This walk-through concerns a small designed protein, a minibinder of 66 residues, and its target, a KTSC domain-containing protein from Thermoactinomycetaceae. The target sequence shown may be only one domain of the full protein. Nothing here was tested at the bench: the structures and the effects on binding are all a model's predictions.

Target sequence: MHIRFQTPHQYVFIHENVKHLLLVWNKEAARQLYVVEEKEDGLELRYPGETYTEVVLDQVEPVFFRQLQTEDGMESVVLGATFPYRDRLIGMYYNRENPAGYPYFFEIEDGDLKDIPDEEYEEVARTFLTEYPEYVEEVHEG

The site on the target is largely a greasy sheet surface. Its strands present V12, L21, L23, W25, L43 and L45, with Y34 and the polar Q10 and Q32 among them. Around it lie loops carrying Q6, P8, the acidic pair E40 and D41, and a stretch near P99 to P103, while Y135 sits in a helix.

Starting binder sequence: RIYRSIDEVRADYPDMVAVLPARDKDGNYYFLVIFEPDEDGNPRTQRLTRAENPEDDGFPNYVLLR

Modelled complex:
Amino acid sequence: MHIRFQTPHQYVFIHENVKHLLLVWNKEAARQLYVVEEKEDGLELRYPGETYTEVVLDQVEPVFFRQLQTEDGMESVVLGATFPYRDRLIGMYYNRENPAGYPYFFEIEDGDLKDIPDEEYEEVARTFLTEYPEYVEEVHEG
Amino acid sequence: RIYRSIDEVRADYPDMVAVLPARDKDGNYYFLVIFEPDEDGNPRTQRLTRAENPEDDGFPNYVLLR
């Protein structure tokens, strides 16, 4: 499975009806948040200041970045996509150090991640592949 | 130069932090290349000419949060 990102260091998202760009670089040691404004002459980025940034990041970082306990130890995963499943919001997460590897799926509810029951997990994964083929077109199934 | 993909941009601008594909008011495609912020936190950017029918270089993933 192939996860399509422009870079593993940028996240474009809408929070409270405002489009944002979160940049993460230098192995996650550096971060910056901009508001994305669509102007007549193109996209403009605006730094909204430290206070606004802290408020937004406190709300979104717990959803974007997770540590997962796996049989091989701890994996650092990042949110790669979201999609609806039976009126539930599902997040697809992937290991930044192995972006072509197998993704993880969780339900996102009120800014928290919940396990998907084993009996639903395969259908959730199939829904992702069906509705978001752009993420998998150039990668063999792994 | 005319860029067809983000990989071509990264090759010429290895110090970029991010790049956004975009269109201006007239429908011209461009890449907005983003470097490290300045000392006040403001963005430092550069627009690059993008092919009108670029290869599948996609947009960043969108996440809708409540």

In the starting model, the binder's first two strands covered the target's leucines. L20 and A22 packed against L43, L32 and I34 against L45, and V17 against L23 and W25. Loop residues E36 and P37 also lay on W25, and P43 on Y34 and L45. Around this core, the side chains of Y30 and R47 hydrogen-bonded to the target's backbone at L43 and D41. Each mutant below was compared with the parent sequence, the best design so far, and replaced it only if it scored higher.

The first mutant carried two loop substitutions, N to D at position 42 and N to V at position 61. It scored below the parent sequence. N42 had lightly touched the target's Y34 and Y47, and D42 kept only the light touch on Y47. Position 61 had no lasting contact with the target before or after. The binder also shifted in the model, and these small contact changes do not explain the drop.

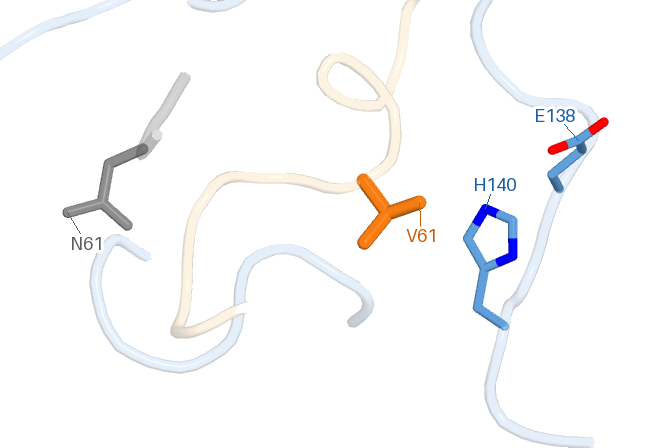
N to V at position 61, near target residues E138 and H140, with the old side chain gray, the new one orange and the target blue; the old binder is laid onto the new pose. Only one of the repeated predictions is pictured each time, with dashes for its possible hydrogen bonds; the discussion ignores those that don't recur across predictions.

Another mutant combined L to I at position 32, on the second strand, with T to F at position 45, on the third. The calculation strongly disfavored it. L32 had packed on the target's L45, which T45 only grazed. The mutant's pose was too uncertain for its contacts to be read. Since phenylalanine is much larger than threonine, crowding near L45 is one possible cause, but the two substitutions were not separated.

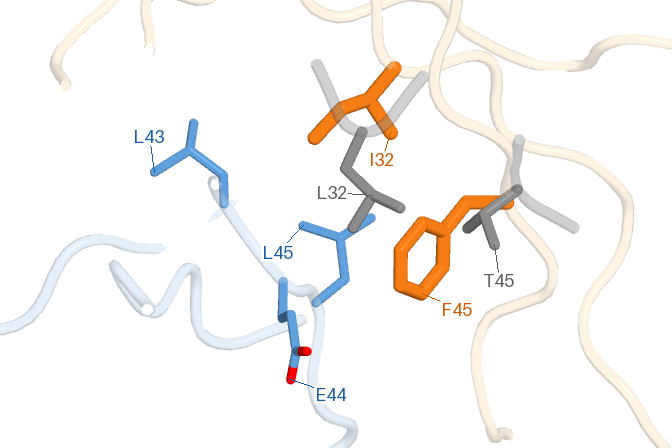
L to I at position 32 and T to F at position 45, near target residues L43, E44 and L45.

Two loop residues changed together in the mutant with P to E at position 43 and L to F at position 65. It was predicted to be severely damaging. P43 had rested on the target's Y34 and L45, whereas L65 had no stable partner there. The model gave no dependable placement for the mutant. A charged glutamate probably suits that greasy patch poorly, though the change at 65 may have contributed.

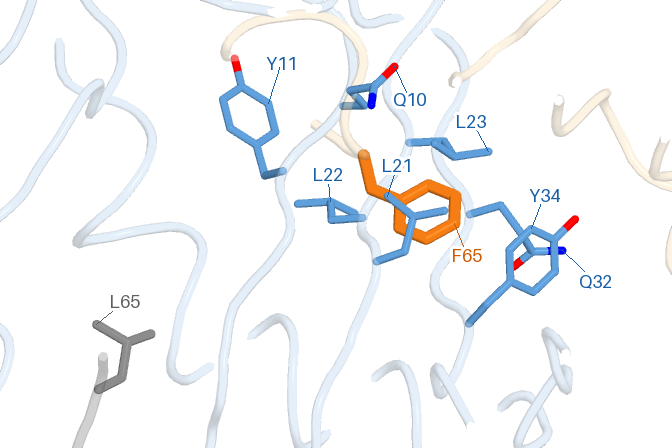
L to F at position 65, laid onto the parent's pose, with target residues Q10, Y11, L21 to L23, Q32 and Y34.

The next mutant paired Y to F at position 30, on the second strand, with Y to W at position 62, in the C-terminal loop. By the score it was far inferior. Y30 had packed on the target's G42 and used its side chain to hydrogen-bond to the backbone of L43, while Y62 had packed on V12. No reliable new contacts could be read. Phenylalanine lacks tyrosine's hydroxyl and cannot make that hydrogen bond, a plausible source of some of the loss.

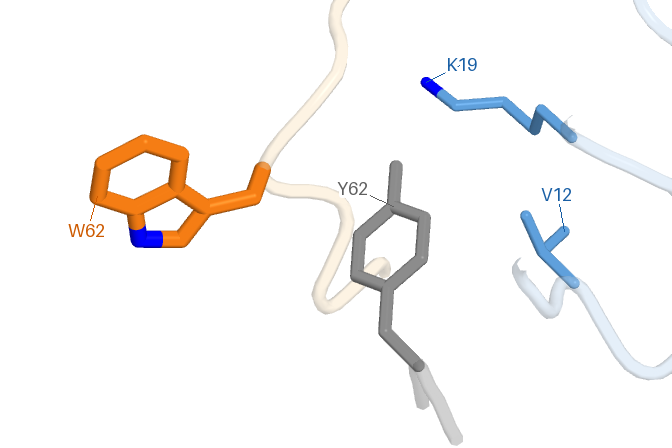
Y to W at position 62, laid onto the parent's pose, near target residues V12 and K19.

Y to F at position 30 was also tried with F to E at position 59, a loop residue. This mutant, too, fell far below the parent sequence. F59 had made no steady contact with the target, so the known interface loss was again the hydrogen bond from Y30. The pose was again unreliable, and an effect of the new charge at 59 cannot be excluded.

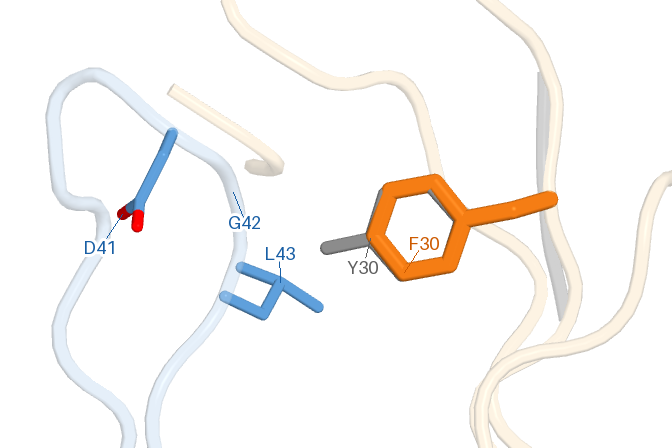
Y to F at position 30, laid onto the parent's pose, near target residues D41, G42 and L43.

The same substitution at position 30 was then joined by D to N at position 57, on the second helix. The calculation disfavored the pair by a wide margin. D57 had not been in steady contact with the target, and the mutant's own contacts remained unclear. With a third, different partner beside it, the missing hydroxyl at position 30 became a stronger suspect, though it was never tested alone.

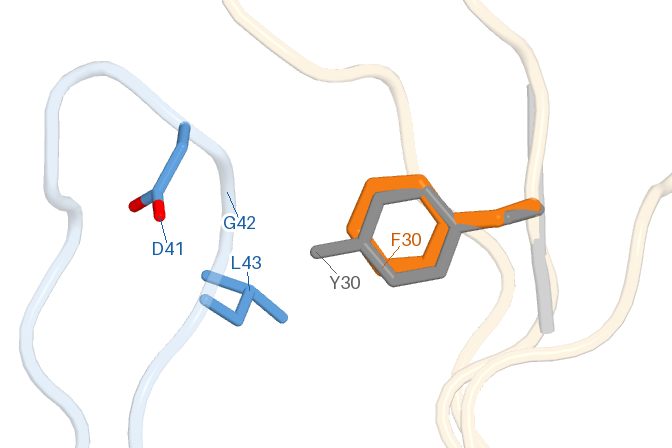
Y to F at position 30 in the mutant that also carried N57, laid onto the parent's pose, near target residues D41, G42 and L43.

Position 30 next received a larger aromatic, Y to W, alongside L to F at position 65. The mutant was predicted to be highly damaging. W30 only grazed the target's D41, losing both the packing on G42 and the hydrogen bond to L43. The binder shifted, and several contacts appeared: F65 packed on P103 and L129, L32 on L43, and R47 formed a salt bridge with D41. These gains did not rescue the score, perhaps because tryptophan, though it can hydrogen-bond, is too bulky to replace tyrosine here.

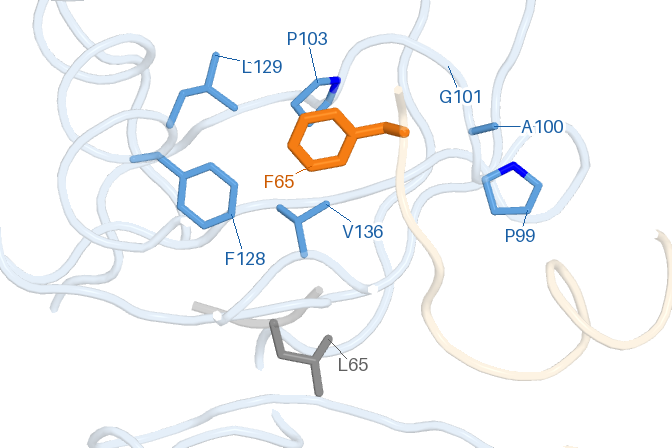
L to F at position 65, with the old binder laid onto the new pose, near target residues P99 to G101, P103, F128, L129 and V136.

On the first strand, L to F at position 20 was combined with L to P at position 65. The score placed this mutant far below the parent sequence. L20 had packed against the target's L21 and L43, while L65 had no steady contact. The new arrangement could not be trusted. The larger phenylalanine may not fit between those leucines, but the proline could equally have caused trouble.

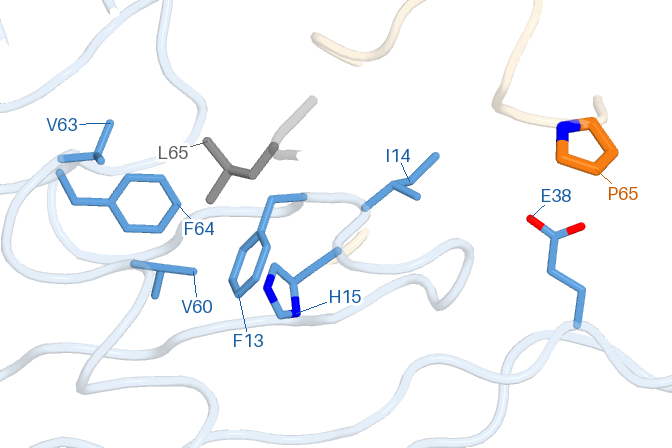
L to P at position 65, laid onto the parent's pose, near target residues F13 to H15, E38, V60, V63 and F64.

A further mutant joined K to R at position 25 and N to M at position 61, both in loops. It was inferior by the score. K25 had packed on the target's E40 and shared a backbone-to-backbone hydrogen bond with it, but R25 only brushed that residue. Meanwhile M61 packed on A100 and V139, and the shifted binder brought V63 and L64 onto V12. Arginine keeps lysine's positive charge, so charge alone does not explain the result; the weaker hold on E40 may have outweighed the new greasy contacts.

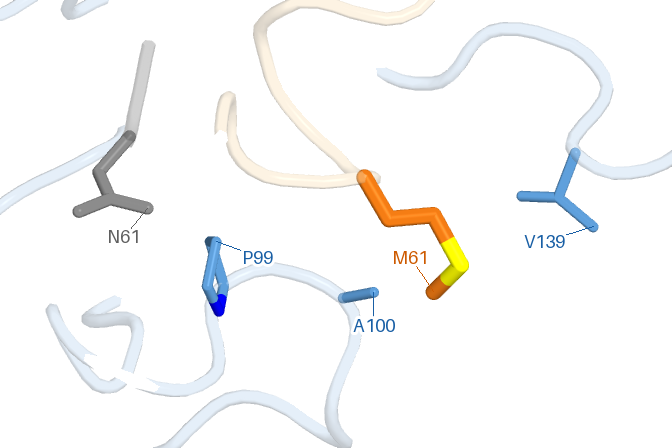
N to M at position 61, with the old binder laid onto the new pose, near target residues P99, A100 and V139.

The substitutions I to G at position 34, on the second strand, and E to L at position 36, in the following loop, were made together. The calculation disfavored them. G34 lost the packing that I34 had made on the target's L45, while L36 stayed on W25 as E36 had. L32 gained packing on L43, but A18 lost its packing on L23. Glycine has no side chain to fill the space over L45, which probably contributed.

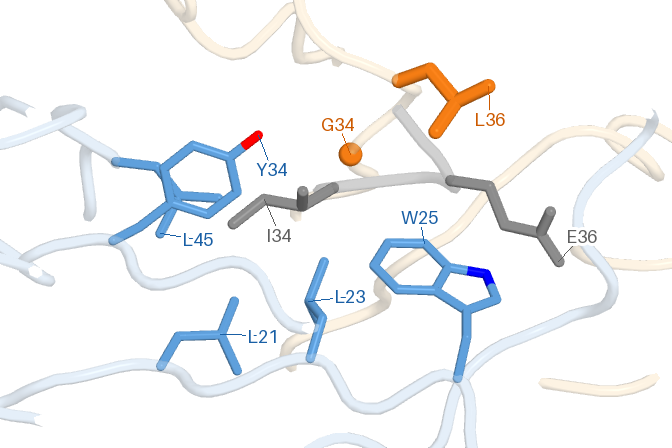
I to G at position 34 and E to L at position 36, near target residues L21, L23, W25, Y34 and L45.

A to Q at position 18, on the first strand, came with L to M at position 64, near the C-terminus. The pair was predicted to be strongly damaging. A18 had packed on the target's Q10 and L23, and L64 had made no steady contact. The mutant's placement was too doubtful to interpret. Glutamine is longer and more polar than alanine, so it may have been a poor neighbor for L23.

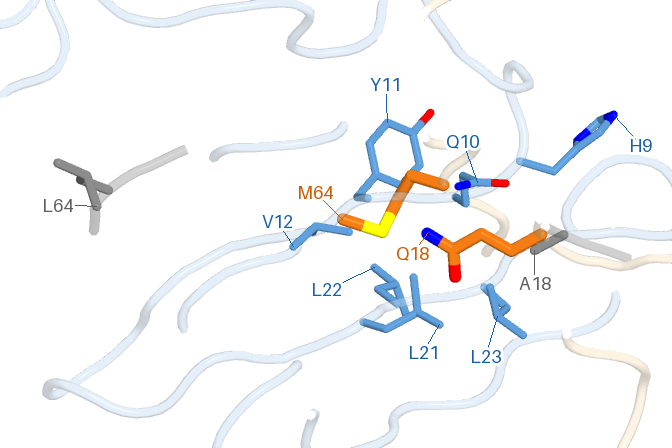
A to Q at position 18 and L to M at position 64, laid onto the parent's pose, near target residues H9 to V12 and L21 to L23.

Position 18 was then changed from A to G, together with I to V at position 34. The calculation favored this mutant over the parent sequence. G18 touched the target's Q10 and L23 only lightly, but V34 packed on both L23 and L45, where I34 had reached only L45. The binder shifted slightly or substantially, the model's contacts alone do not say which. Two smaller side chains may have allowed a better fit over the leucines, though their effects were not separated. Both substitutions were carried into the new parent sequence.

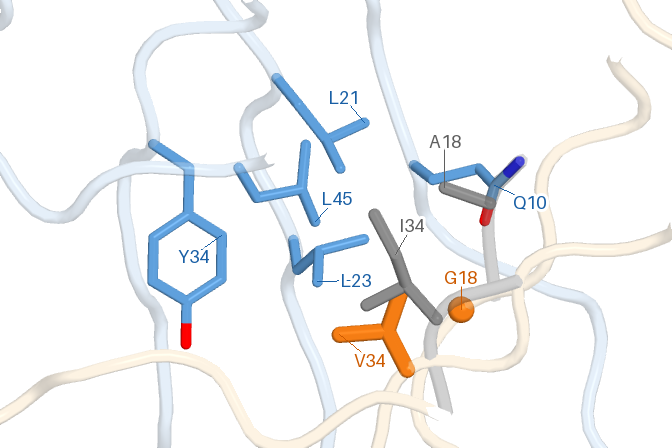
A to G at position 18 and I to V at position 34, near target residues Q10, L21, L23, Y34 and L45.

From this parent, F to Y at position 31, on the second strand, was paired with R to T at position 66, the last residue. The mutant was predicted to be advantageous. Neither position had a steady contact with the target before or after, although the binder moved in the model. The contacts therefore do not explain the gain or show which substitution mattered. Y31 and T66 joined G18 and V34 in the parent sequence.

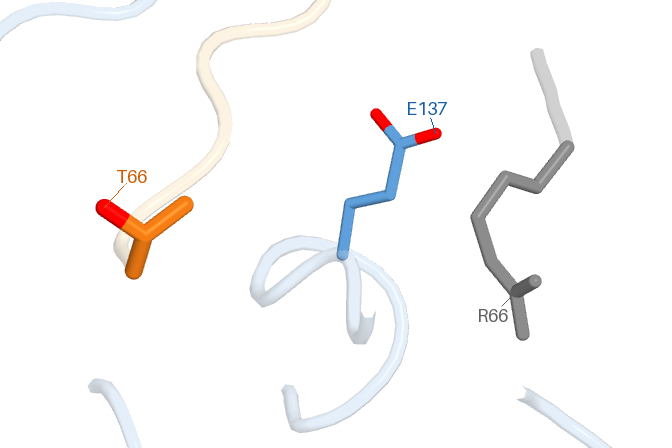
R to T at position 66, with the old binder laid onto the new pose, near target residue E137.

P to E at position 37 was tested with L to F at position 64, both in loops. The mutant was far inferior by the score. P37 had packed on the target's W25; E37 instead packed on Q32 and hydrogen-bonded to Y34. F64 lightly touched Y135 and E137, where L64 had touched only E137. Y30 gained packing on G42, but V34 lost L23, and the backbone hydrogen bond from G41 to Q32 disappeared. Replacing a greasy proline with a charged residue beside W25 may have cost more than the new hydrogen bond returned.

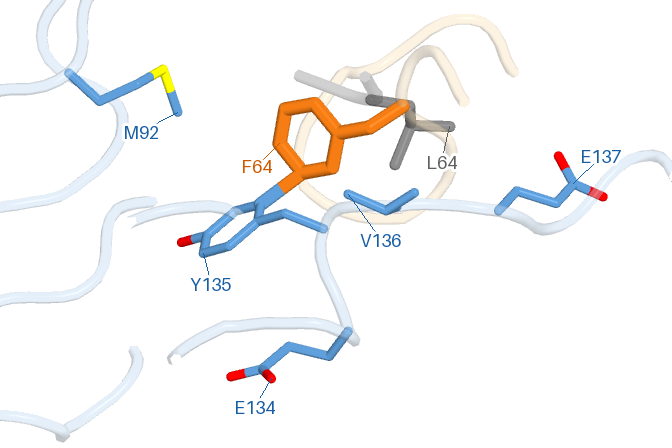
L to F at position 64, near target residues M92 and E134 to E137.

Two more loop substitutions, P to G at position 43 and Y to E at position 62, were made together. The calculation rejected the mutant by a large margin. P43 still packed on the target's Y34 and L45, while Y62, after the earlier shifts, packed on Y135 rather than V12. The mutant's contacts could not be determined with confidence. Both substitutions removed greasy surface, which may explain the fall, but neither can be blamed alone.

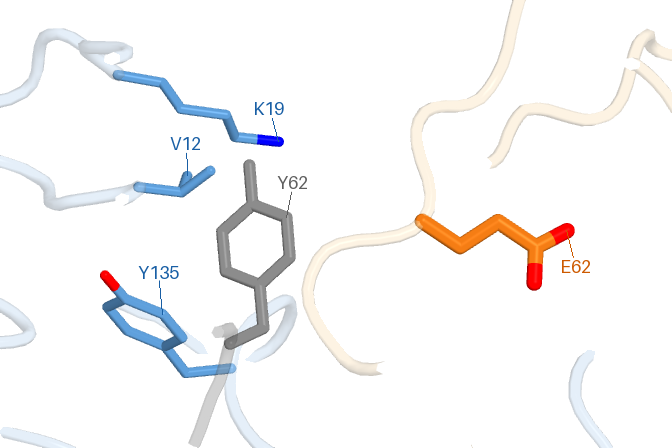
Y to E at position 62, laid onto the parent's pose, near target residues V12, K19 and Y135.

On the first helix, R to F at position 10 was joined by D to S at position 40, in a loop. The pair was predicted to be tolerated, scoring about level with the parent sequence, which was kept. R10 had packed on the target's Q6 and T7, whereas F10 packed on F5. S40 grazed Y47 just as D40 had. Contact between two aromatic rings may have made up for what the arginine lost.

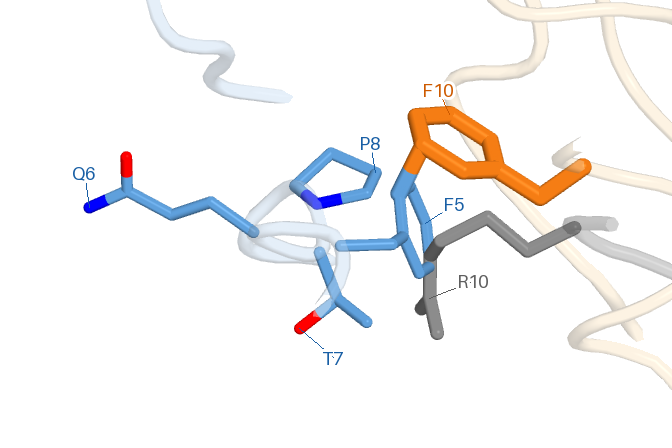
R to F at position 10, near target residues F5, Q6, T7 and P8.

A to V at position 22, on the first strand, was combined with L to I at position 65. This mutant scored below the parent sequence. A22 had packed on the target's L43, but V22 barely met it, and L20 lost its own packing there. L65 had lightly touched Y102, V136 and E137; I65 instead brushed K19 and E38 as the binder shifted. Valine's extra bulk may have held the strand away from L43, although the change at 65 clouds the picture.

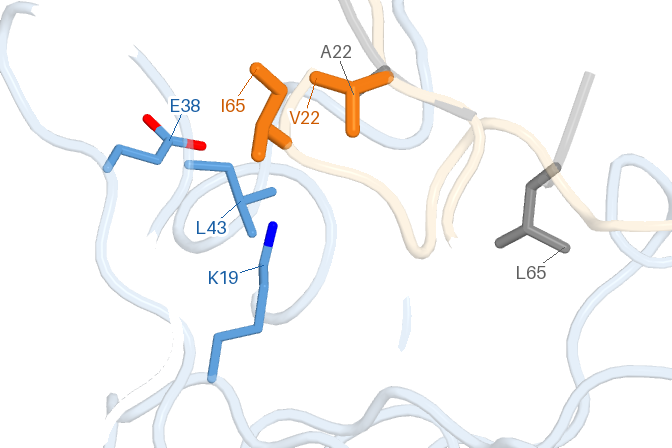
A to V at position 22 and L to I at position 65, with the old binder laid onto the new pose, near target residues K19, E38 and L43.

Around W25, V to M at position 17 was paired with E to S at position 36. The calculation disfavored the mutant. M17 kept V17's packing on the target's P8 and W25, but S36 lost the contact E36 had made with W25. P37 also came off W25, and V34 off L23, while N61 gained packing on Y11. Serine is shorter than glutamate and may simply not reach W25.

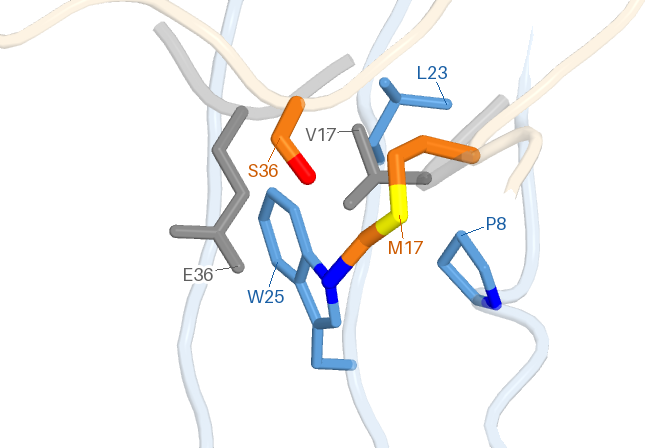
V to M at position 17 and E to S at position 36, near target residues P8, L23 and W25.

Position 17 was also changed from V to T, with D to G at position 57 on the second helix. The mutant was predicted to be damaging, though not drastically so. T17 still packed on the target's W25 but lost P8. Position 57 had no steady contact in either model. The binder shifted, and K25 regained its backbone-to-backbone hydrogen bond with E40, yet the score still fell. Threonine's polar hydroxyl may suit this greasy spot less well than valine.

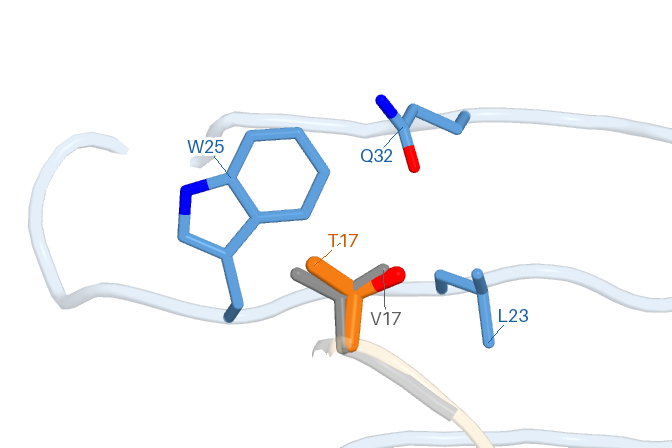
V to T at position 17, with the old binder laid onto the new pose, near target residues L23, W25 and Q32.

The best design was therefore the parent sequence carrying G18, Y31, V34 and T66. It was predicted to be far superior to the starting binder, with a confidently modelled interface.

Best binder sequence: RIYRSIDEVRADYPDMVGVLPARDKDGNYYYLVVFEPDEDGNPRTQRLTRAENPEDDGFPNYVLLT

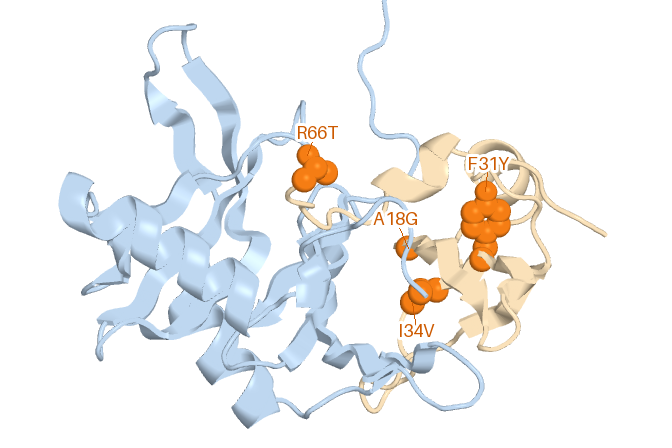
The whole complex, with the target pale blue, the binder pale orange and the side chains that differ from the start shown as orange spheres.

Taken together, the predictions favor a binder that lays a close-fitting, greasy surface over the target's strands. L20 and A22 cover L43, L32 covers L45, V34 spans L23 and L45, and V17 meets P8 and W25. Fit appears to matter as much as greasiness: valine did well at 34 where glycine did not, and glycine did well at 18 where glutamine did not, though always beside a second substitution. Larger residues at 20 and 22 also came in mutants that scored poorly.

At the edge, P37 on W25 and P43 on Y34 and L45 are best kept; glutamate at either position, or glycine at 43, accompanied a large predicted loss. Position 36 needs a side chain long enough to reach W25. Tyrosine at 30 is the most consistent polar requirement, since every mutant that replaced it fell far behind, including three with phenylalanine and different partners. R47, which was never varied, hydrogen-bonds through its side chain to the target's backbone at D41 and L43 and is sensibly retained, as is K25 beside E40. Position 10 seems more forgiving. The benefit of Y31 and T66 remains unexplained, and new contacts alone, as the mutants with W30 and M61 showed, do not guarantee a better predicted binder.